# Substitutions in a nanobody designed against a polyketide cyclase/dehydrase

The target was a polyketide cyclase/dehydrase from Actinomycetes, possibly a single domain of the full protein. Its binding site combined strands, loops and a helical face.

Target sequence: MWTTNYTQTTTAAPSAVWGALERLHSGTPLGPNSDAFELHGPFAVGTTLTITPQGQEPMQSTIVSLVADTTYADRTVFGDLELTFRHDLAPSADGGTTVTHTLIIDGPGSDDIGPELGPQISGDFPVAMAELLSAAEQSSE

Starting nanobody (VHH) sequence: QVQLQESGGGLVQAGGSLRLSCAASGNTFNPFLMGWYRQAPGKEREFVAAIIGGGITYYADSVKGRFTISRDNAKNTVYLQMNSLKPEDTAVYYCASNSELYWGQGTQVTVSS

On the target, a polar loop and adjoining strand ran from Gly55 to Gln60. Target Phe78, Leu81, Ile113, Leu117 and Ile121 offered hydrophobic surface, accompanied by polar Asp80, Glu116 and Gln120.

All structures and outcomes here came from a predictive model, not from measurement, and real binding may differ. Each trial altered the baseline, meaning the best design so far. Numbering is sequential along each chain, and residues belong to the binder unless assigned to the target.

## Trial 1: Asn98 to Ser and Tyr102 to Pro

In CDR3, Asn98 hydrogen-bonded to the backbone of target Glu57 and touched target Met59, while Tyr102 lay against target Glu57 and Pro58. Replacing both was predicted to be harmless, and the baseline was unchanged. The pose shifted: Ser98 made a backbone hydrogen bond with target Gln60, Pro102 had no lasting contact, and framework Arg45 formed a salt bridge with target Asp80. These gains may have offset the losses, including Tyr37's bond to target Gly79.

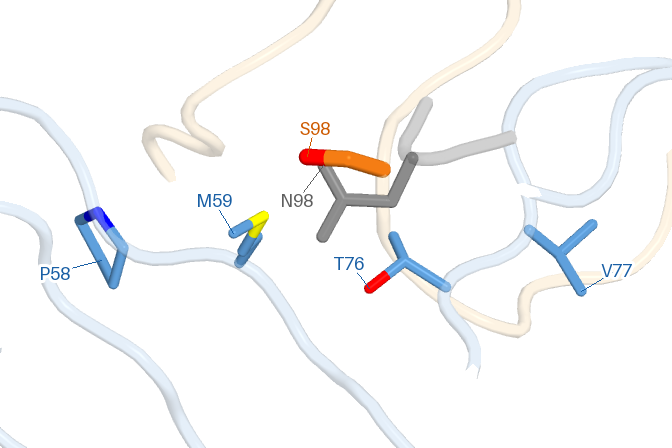
Asn98 to Ser near target Pro58, Met59, Thr76 and Val77, with the old binder overlaid on the new pose (old side chain gray, new orange, target blue). In every panel, a dashed line is a polar contact in that particular model; the text goes by what most predictions agree on, which may be fewer bonds.

## Trial 2: Tyr58 to His

Tyr58 of CDR2 rested on target Leu81 and Ile113 and hydrogen-bonded to the backbone of target Pro108. Histidine outperformed it in silico and entered the baseline. His58 kept both hydrophobic contacts but bonded instead to target Asp80, suggesting that a compact polar ring suited this acidic loop.

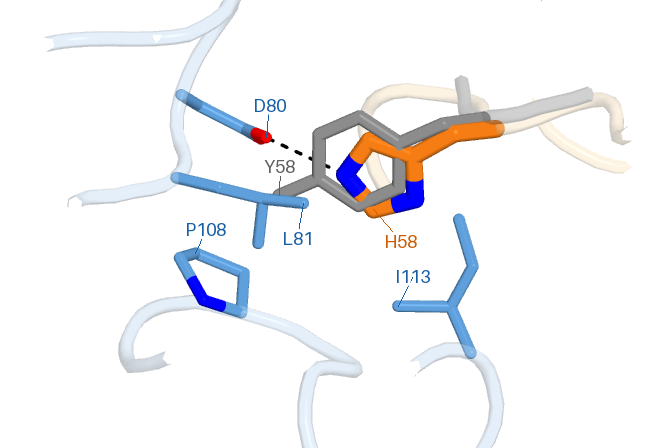
Tyr58 to His, with target Asp80, Leu81, Pro108 and Ile113.

## Trial 3: Phe29 to Leu

Phe29, in CDR1, only grazed target Glu57. Leucine was predicted to be tolerated but was not retained. Its contact was equally marginal, so the aromatic ring probably contributed little in this baseline.

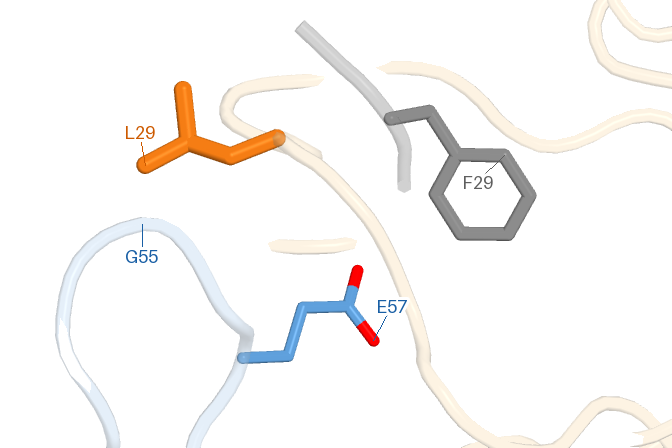
Phe29 to Leu beside target Gly55 and Glu57.

## Trial 4: Gly53 to Arg

Gly53 of CDR2 made faint contact with target Gln120. The arginine variant performed on a par with the baseline in silico and was set aside. Arg53 reached target Gln56 but formed no salt bridge, which may explain why the added charge brought no benefit.

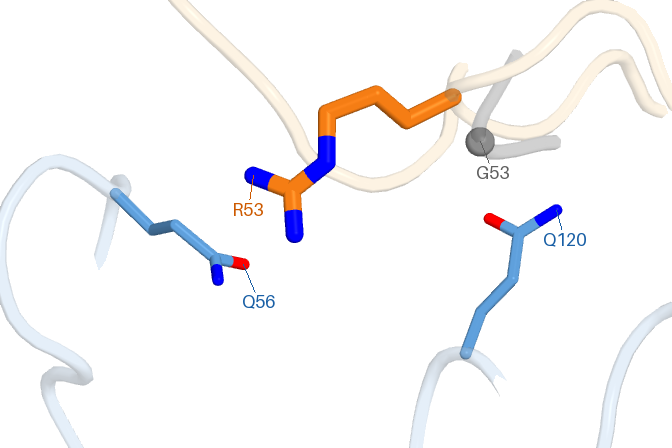
Gly53 to Arg, with target Gln56 and Gln120.

## Trial 5: Ile52 to Thr

In CDR2, Ile52 sat against Leu117 of the target helix. Threonine was predicted to be harmless, though it was not adopted. It touched target Ile113 and hydrogen-bonded to target Glu116, while Phe32, Ile56 and His58 each lost a hydrophobic contact. Polar gains plausibly balanced the poorer packing.

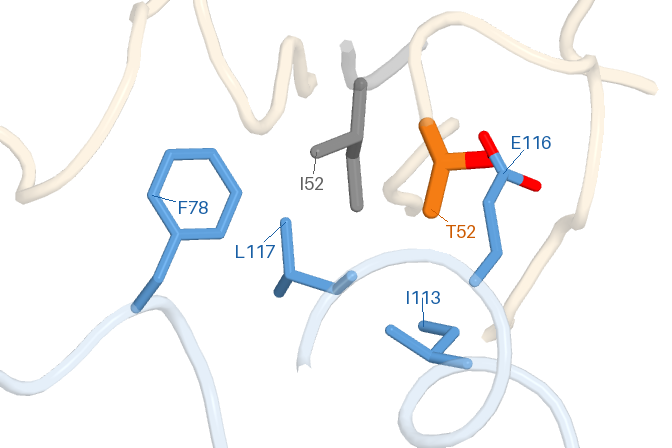
Ile52 to Thr among target Phe78, Ile113, Glu116 and Leu117.

## Trial 6: Phe29 to Ile

Phe29, still just brushing target Glu57, was exchanged for a branched side chain. The predicted effect was neutral, and phenylalanine stayed. Ile29 met target Gln56 and Pro31 settled against target Glu57, but these nonpolar contacts with polar residues apparently added little.

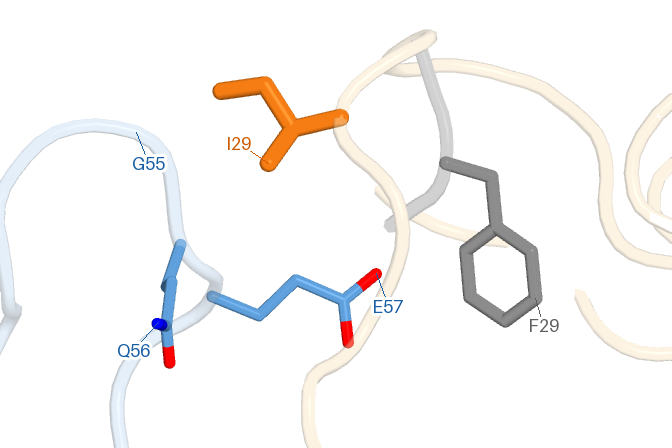
Ile29 in place of Phe29, with target Gly55, Gln56 and Glu57.

## Trial 7: Asn30 to His and Pro31 to Leu

Within CDR1, Asn30 skimmed target Gly55, Gln56 and Glu57, and Pro31 scarcely reached the last of these. Together the substitutions were predicted to be harmful and were discarded. His30 lay against target Gly55 and Gln56, and Leu31 against target Glu57. These closer contacts did not explain the decline.

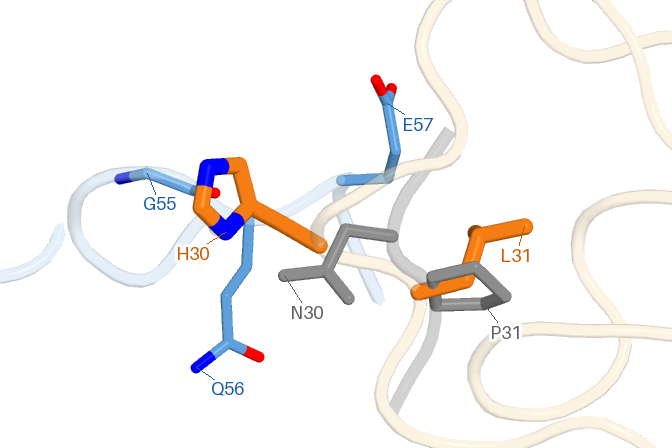
Asn30 to His and Pro31 to Leu beside target Gly55, Gln56 and Glu57.

## Trial 8: Asn30 to Tyr and Ile52 to Leu

Asn30 lay at the fringe of the target's Gly55 to Glu57 loop, and Ile52 contacted target Leu117. This variant underperformed by a wide margin in silico, leaving the baseline intact. Tyr30 remained peripheral and Leu52 added contact with target Phe78, but Phe32 lost target Leu117 and Ile121. Leucine's different branching may have displaced Phe32, although neither substitution was tested alone.

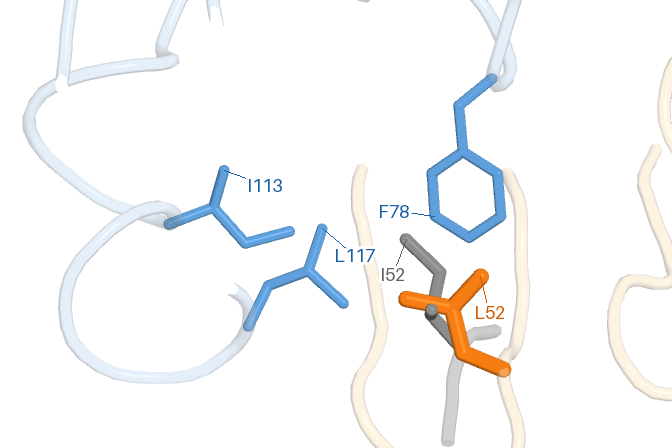
Ile52 to Leu, with target Phe78, Ile113 and Leu117.

## Trial 9: Pro31 to Ile and His58 to Tyr

Pro31 lightly touched target Glu57, while His58 bonded to target Asp80 and rested on target Leu81 and Ile113. The pair of changes was predicted to be severely damaging and was dropped. Ile31 stayed marginal, and Tyr58 regained its bond to target Pro108 at the expense of the one to target Asp80. That loss was a plausible cause given trial 2, but a contribution from Ile31 could not be excluded.

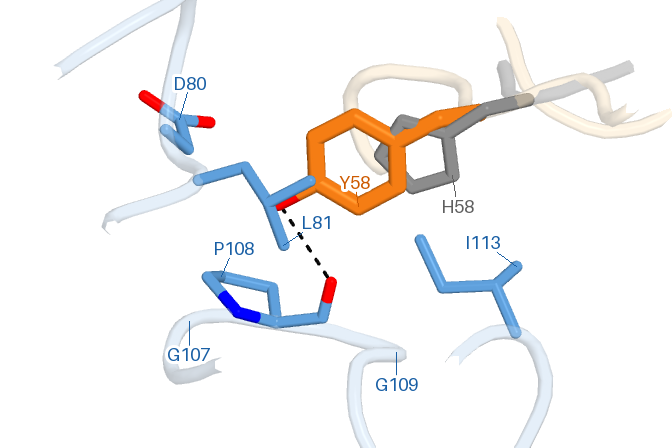
His58 to Tyr among target Asp80, Leu81, Pro108 and Ile113.

## Trial 10: Leu33 to Trp and Gly54 to Leu

Leu33 of CDR1 contacted target Phe78, and Gly54 of CDR2 hardly reached target Gln120. The combination was predicted to be advantageous, and both substitutions were carried forward. Trp33 spread over target Phe78, Gly79 and Leu81, Leu54 leaned on target Gln120, and Ser99 gained a hydrogen bond to the backbone of target Gln60. The larger side chains probably filled the interface better, though their separate effects were unresolved.

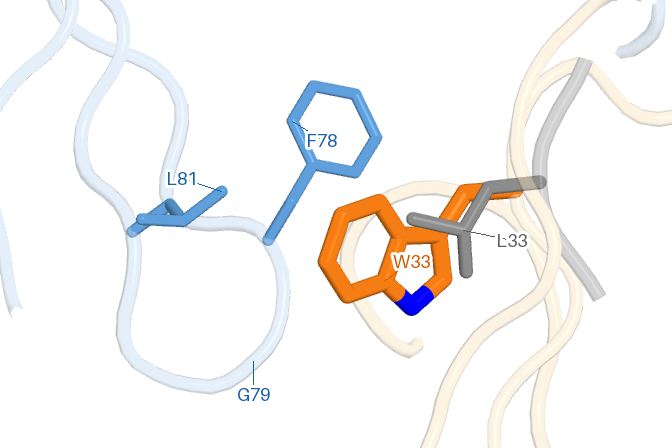
Leu33 to Trp against target Phe78, Gly79 and Leu81.

## Trial 11: Phe29 to Gly and Ile56 to Val

Phe29 now rested on target Glu57, and Ile56 of CDR2 on target Ile113, Glu116 and Leu117. Shortening both was predicted to be tolerated, without displacing the baseline. Val56 kept the same partners, whereas Gly29 merely skirted the polar loop. A new backbone bond between Asn30 and target Gly55 may have compensated for reduced packing by Phe32 and Trp33.

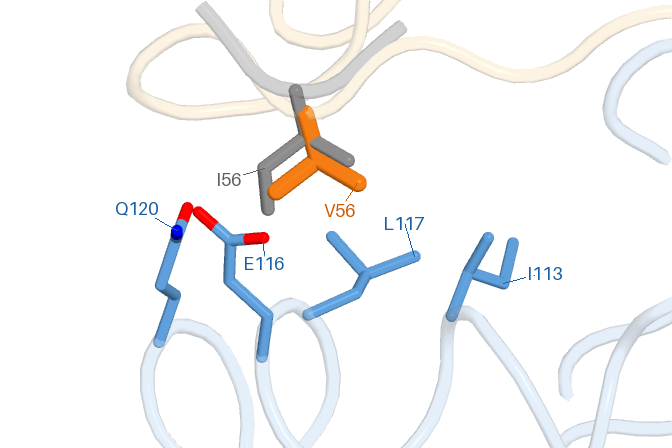
Ile56 to Val, with target Ile113, Glu116, Leu117 and Gln120.

## Trial 12: Trp33 to Met and His58 to Asn

Trp33 covered target Phe78, Gly79 and Leu81, while His58 engaged target Asp80, Leu81 and Ile113. In silico, the variant underperformed, and it was not kept. Met33 retained only target Phe78, and Asn58 only target Ile113. The likely cost was reduced coverage of this region together with the missing hydrogen bond to target Asp80.

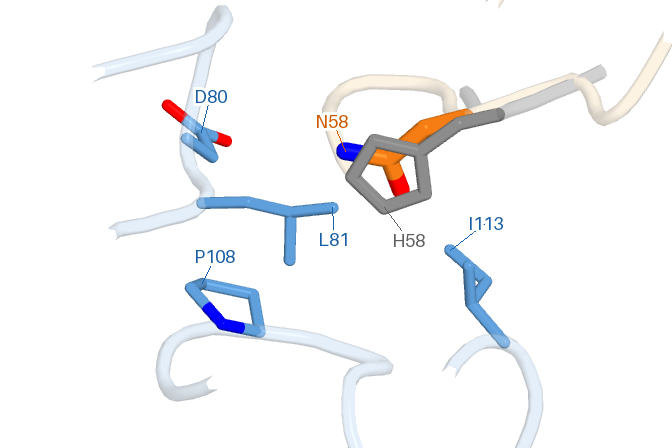
His58 to Asn near target Asp80, Leu81, Pro108 and Ile113.

## Trial 13: Thr28 to Val and Ile56 to Val

Thr28 of CDR1 grazed target Glu57, and Ile56 lay across target Ile113, Glu116 and Leu117. The two valines were jointly predicted to be helpful and joined the baseline. Val28 remained peripheral, Val56 lost target Ile113, and Phe32 traded target Leu117 for target Met59. The contacts offered no clear explanation, and Val56 had brought no gain when paired with Gly29.

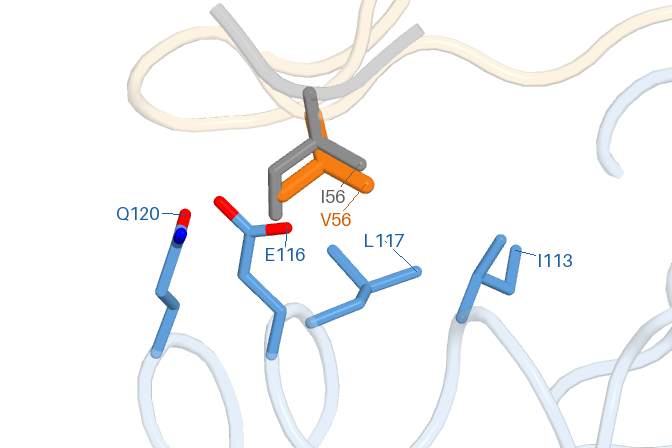
Ile56 to Val beside target Ile113, Glu116, Leu117 and Gln120.

## Trial 14: Asn30 to Gly and Phe32 to Tyr

In this baseline, Asn30 hydrogen-bonded to the backbone of target Gly55, and Phe32 nestled among target Met59, Phe78 and Ile121. Changing them was predicted to be harmful, so the baseline stood. Gly30 made no persistent contact, and Tyr32 left the hydrophobic cluster for target Gln56. Either the lost bond or a hydroxyl ill-suited to nonpolar surroundings could have been responsible.

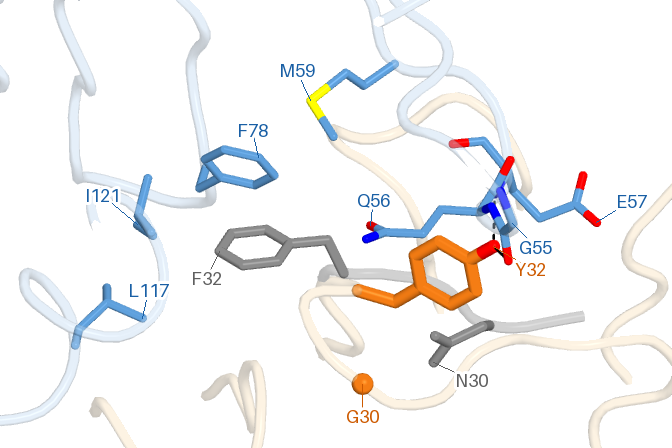
Asn30 to Gly and Phe32 to Tyr, with target Gly55, Gln56, Met59, Phe78 and Ile121.

## Trial 15: Asn30 to Arg and Pro31 to Ile

Asn30 bonded to target Gly55 and touched target Gln56, whereas Pro31 had no stable partner. The variant outperformed the baseline in silico and replaced it. Arg30 formed backbone-to-backbone hydrogen bonds with target Gly55 and Glu57, Ile31 met target Glu57, and Phe29 gained target Gly55 and Gln56. The benefit therefore seemed to reflect a better fit between the loops more than arginine's charge.

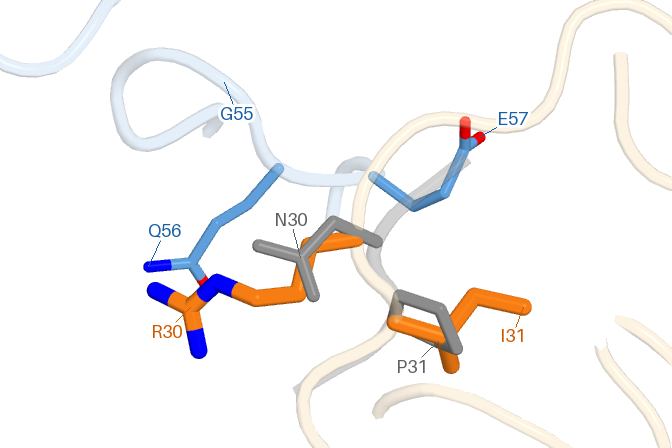
Asn30 to Arg and Pro31 to Ile along target Gly55, Gln56 and Glu57.

## The resulting design

The design from trial 15 was the best overall, far outperforming the start in silico with a confidently predicted interface. It carried Val28, Arg30, Ile31, Trp33, Leu54, Val56 and His58.

Final sequence: QVQLQESGGGLVQAGGSLRLSCAASGNVFRIFWMGWYRQAPGKEREFVAAIIGLGVTHYADSVKGRFTISRDNAKNTVYLQMNSLKPEDTAVYYCASNSELYWGQGTQVTVSS

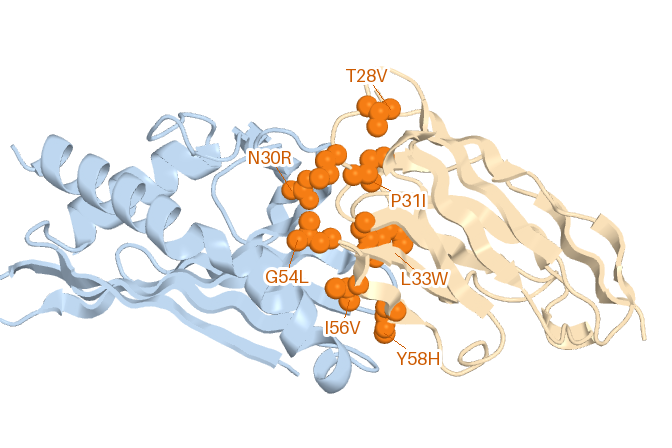
The final complex, with the target pale blue, the binder pale orange and side chains differing from the start as orange spheres.

## What the predictions favored

The predictions favored a hydrophobic center: Phe32 against target Met59, Phe78 and Ile121, a large aromatic at position 33 over target Phe78 and Gly79, and aliphatic residues at 54 and 56 along the target helix. Position 52 accepted either β-branched residue tried, Ile or Thr.

Around this center they favored hydrogen bonds. His58, bonded to target Asp80, was the only improvement traced to a single substitution. Tyr37, Asn98, Ser99 and the main chain of Arg30 all bonded to target backbone. Positions 30 and 31 did best as Arg and Ile together, while position 29 was permissive and position 53 tolerated arginine.

The predictions argued against Tyr at 58 and, on the evidence of paired substitutions only, against Tyr32, Leu52, Met33 with Asn58, and His30 with Leu31. Extra side-chain contact with the target's polar loop was not sufficient, and the favored design combined backbone pairing there with a well-packed hydrophobic center.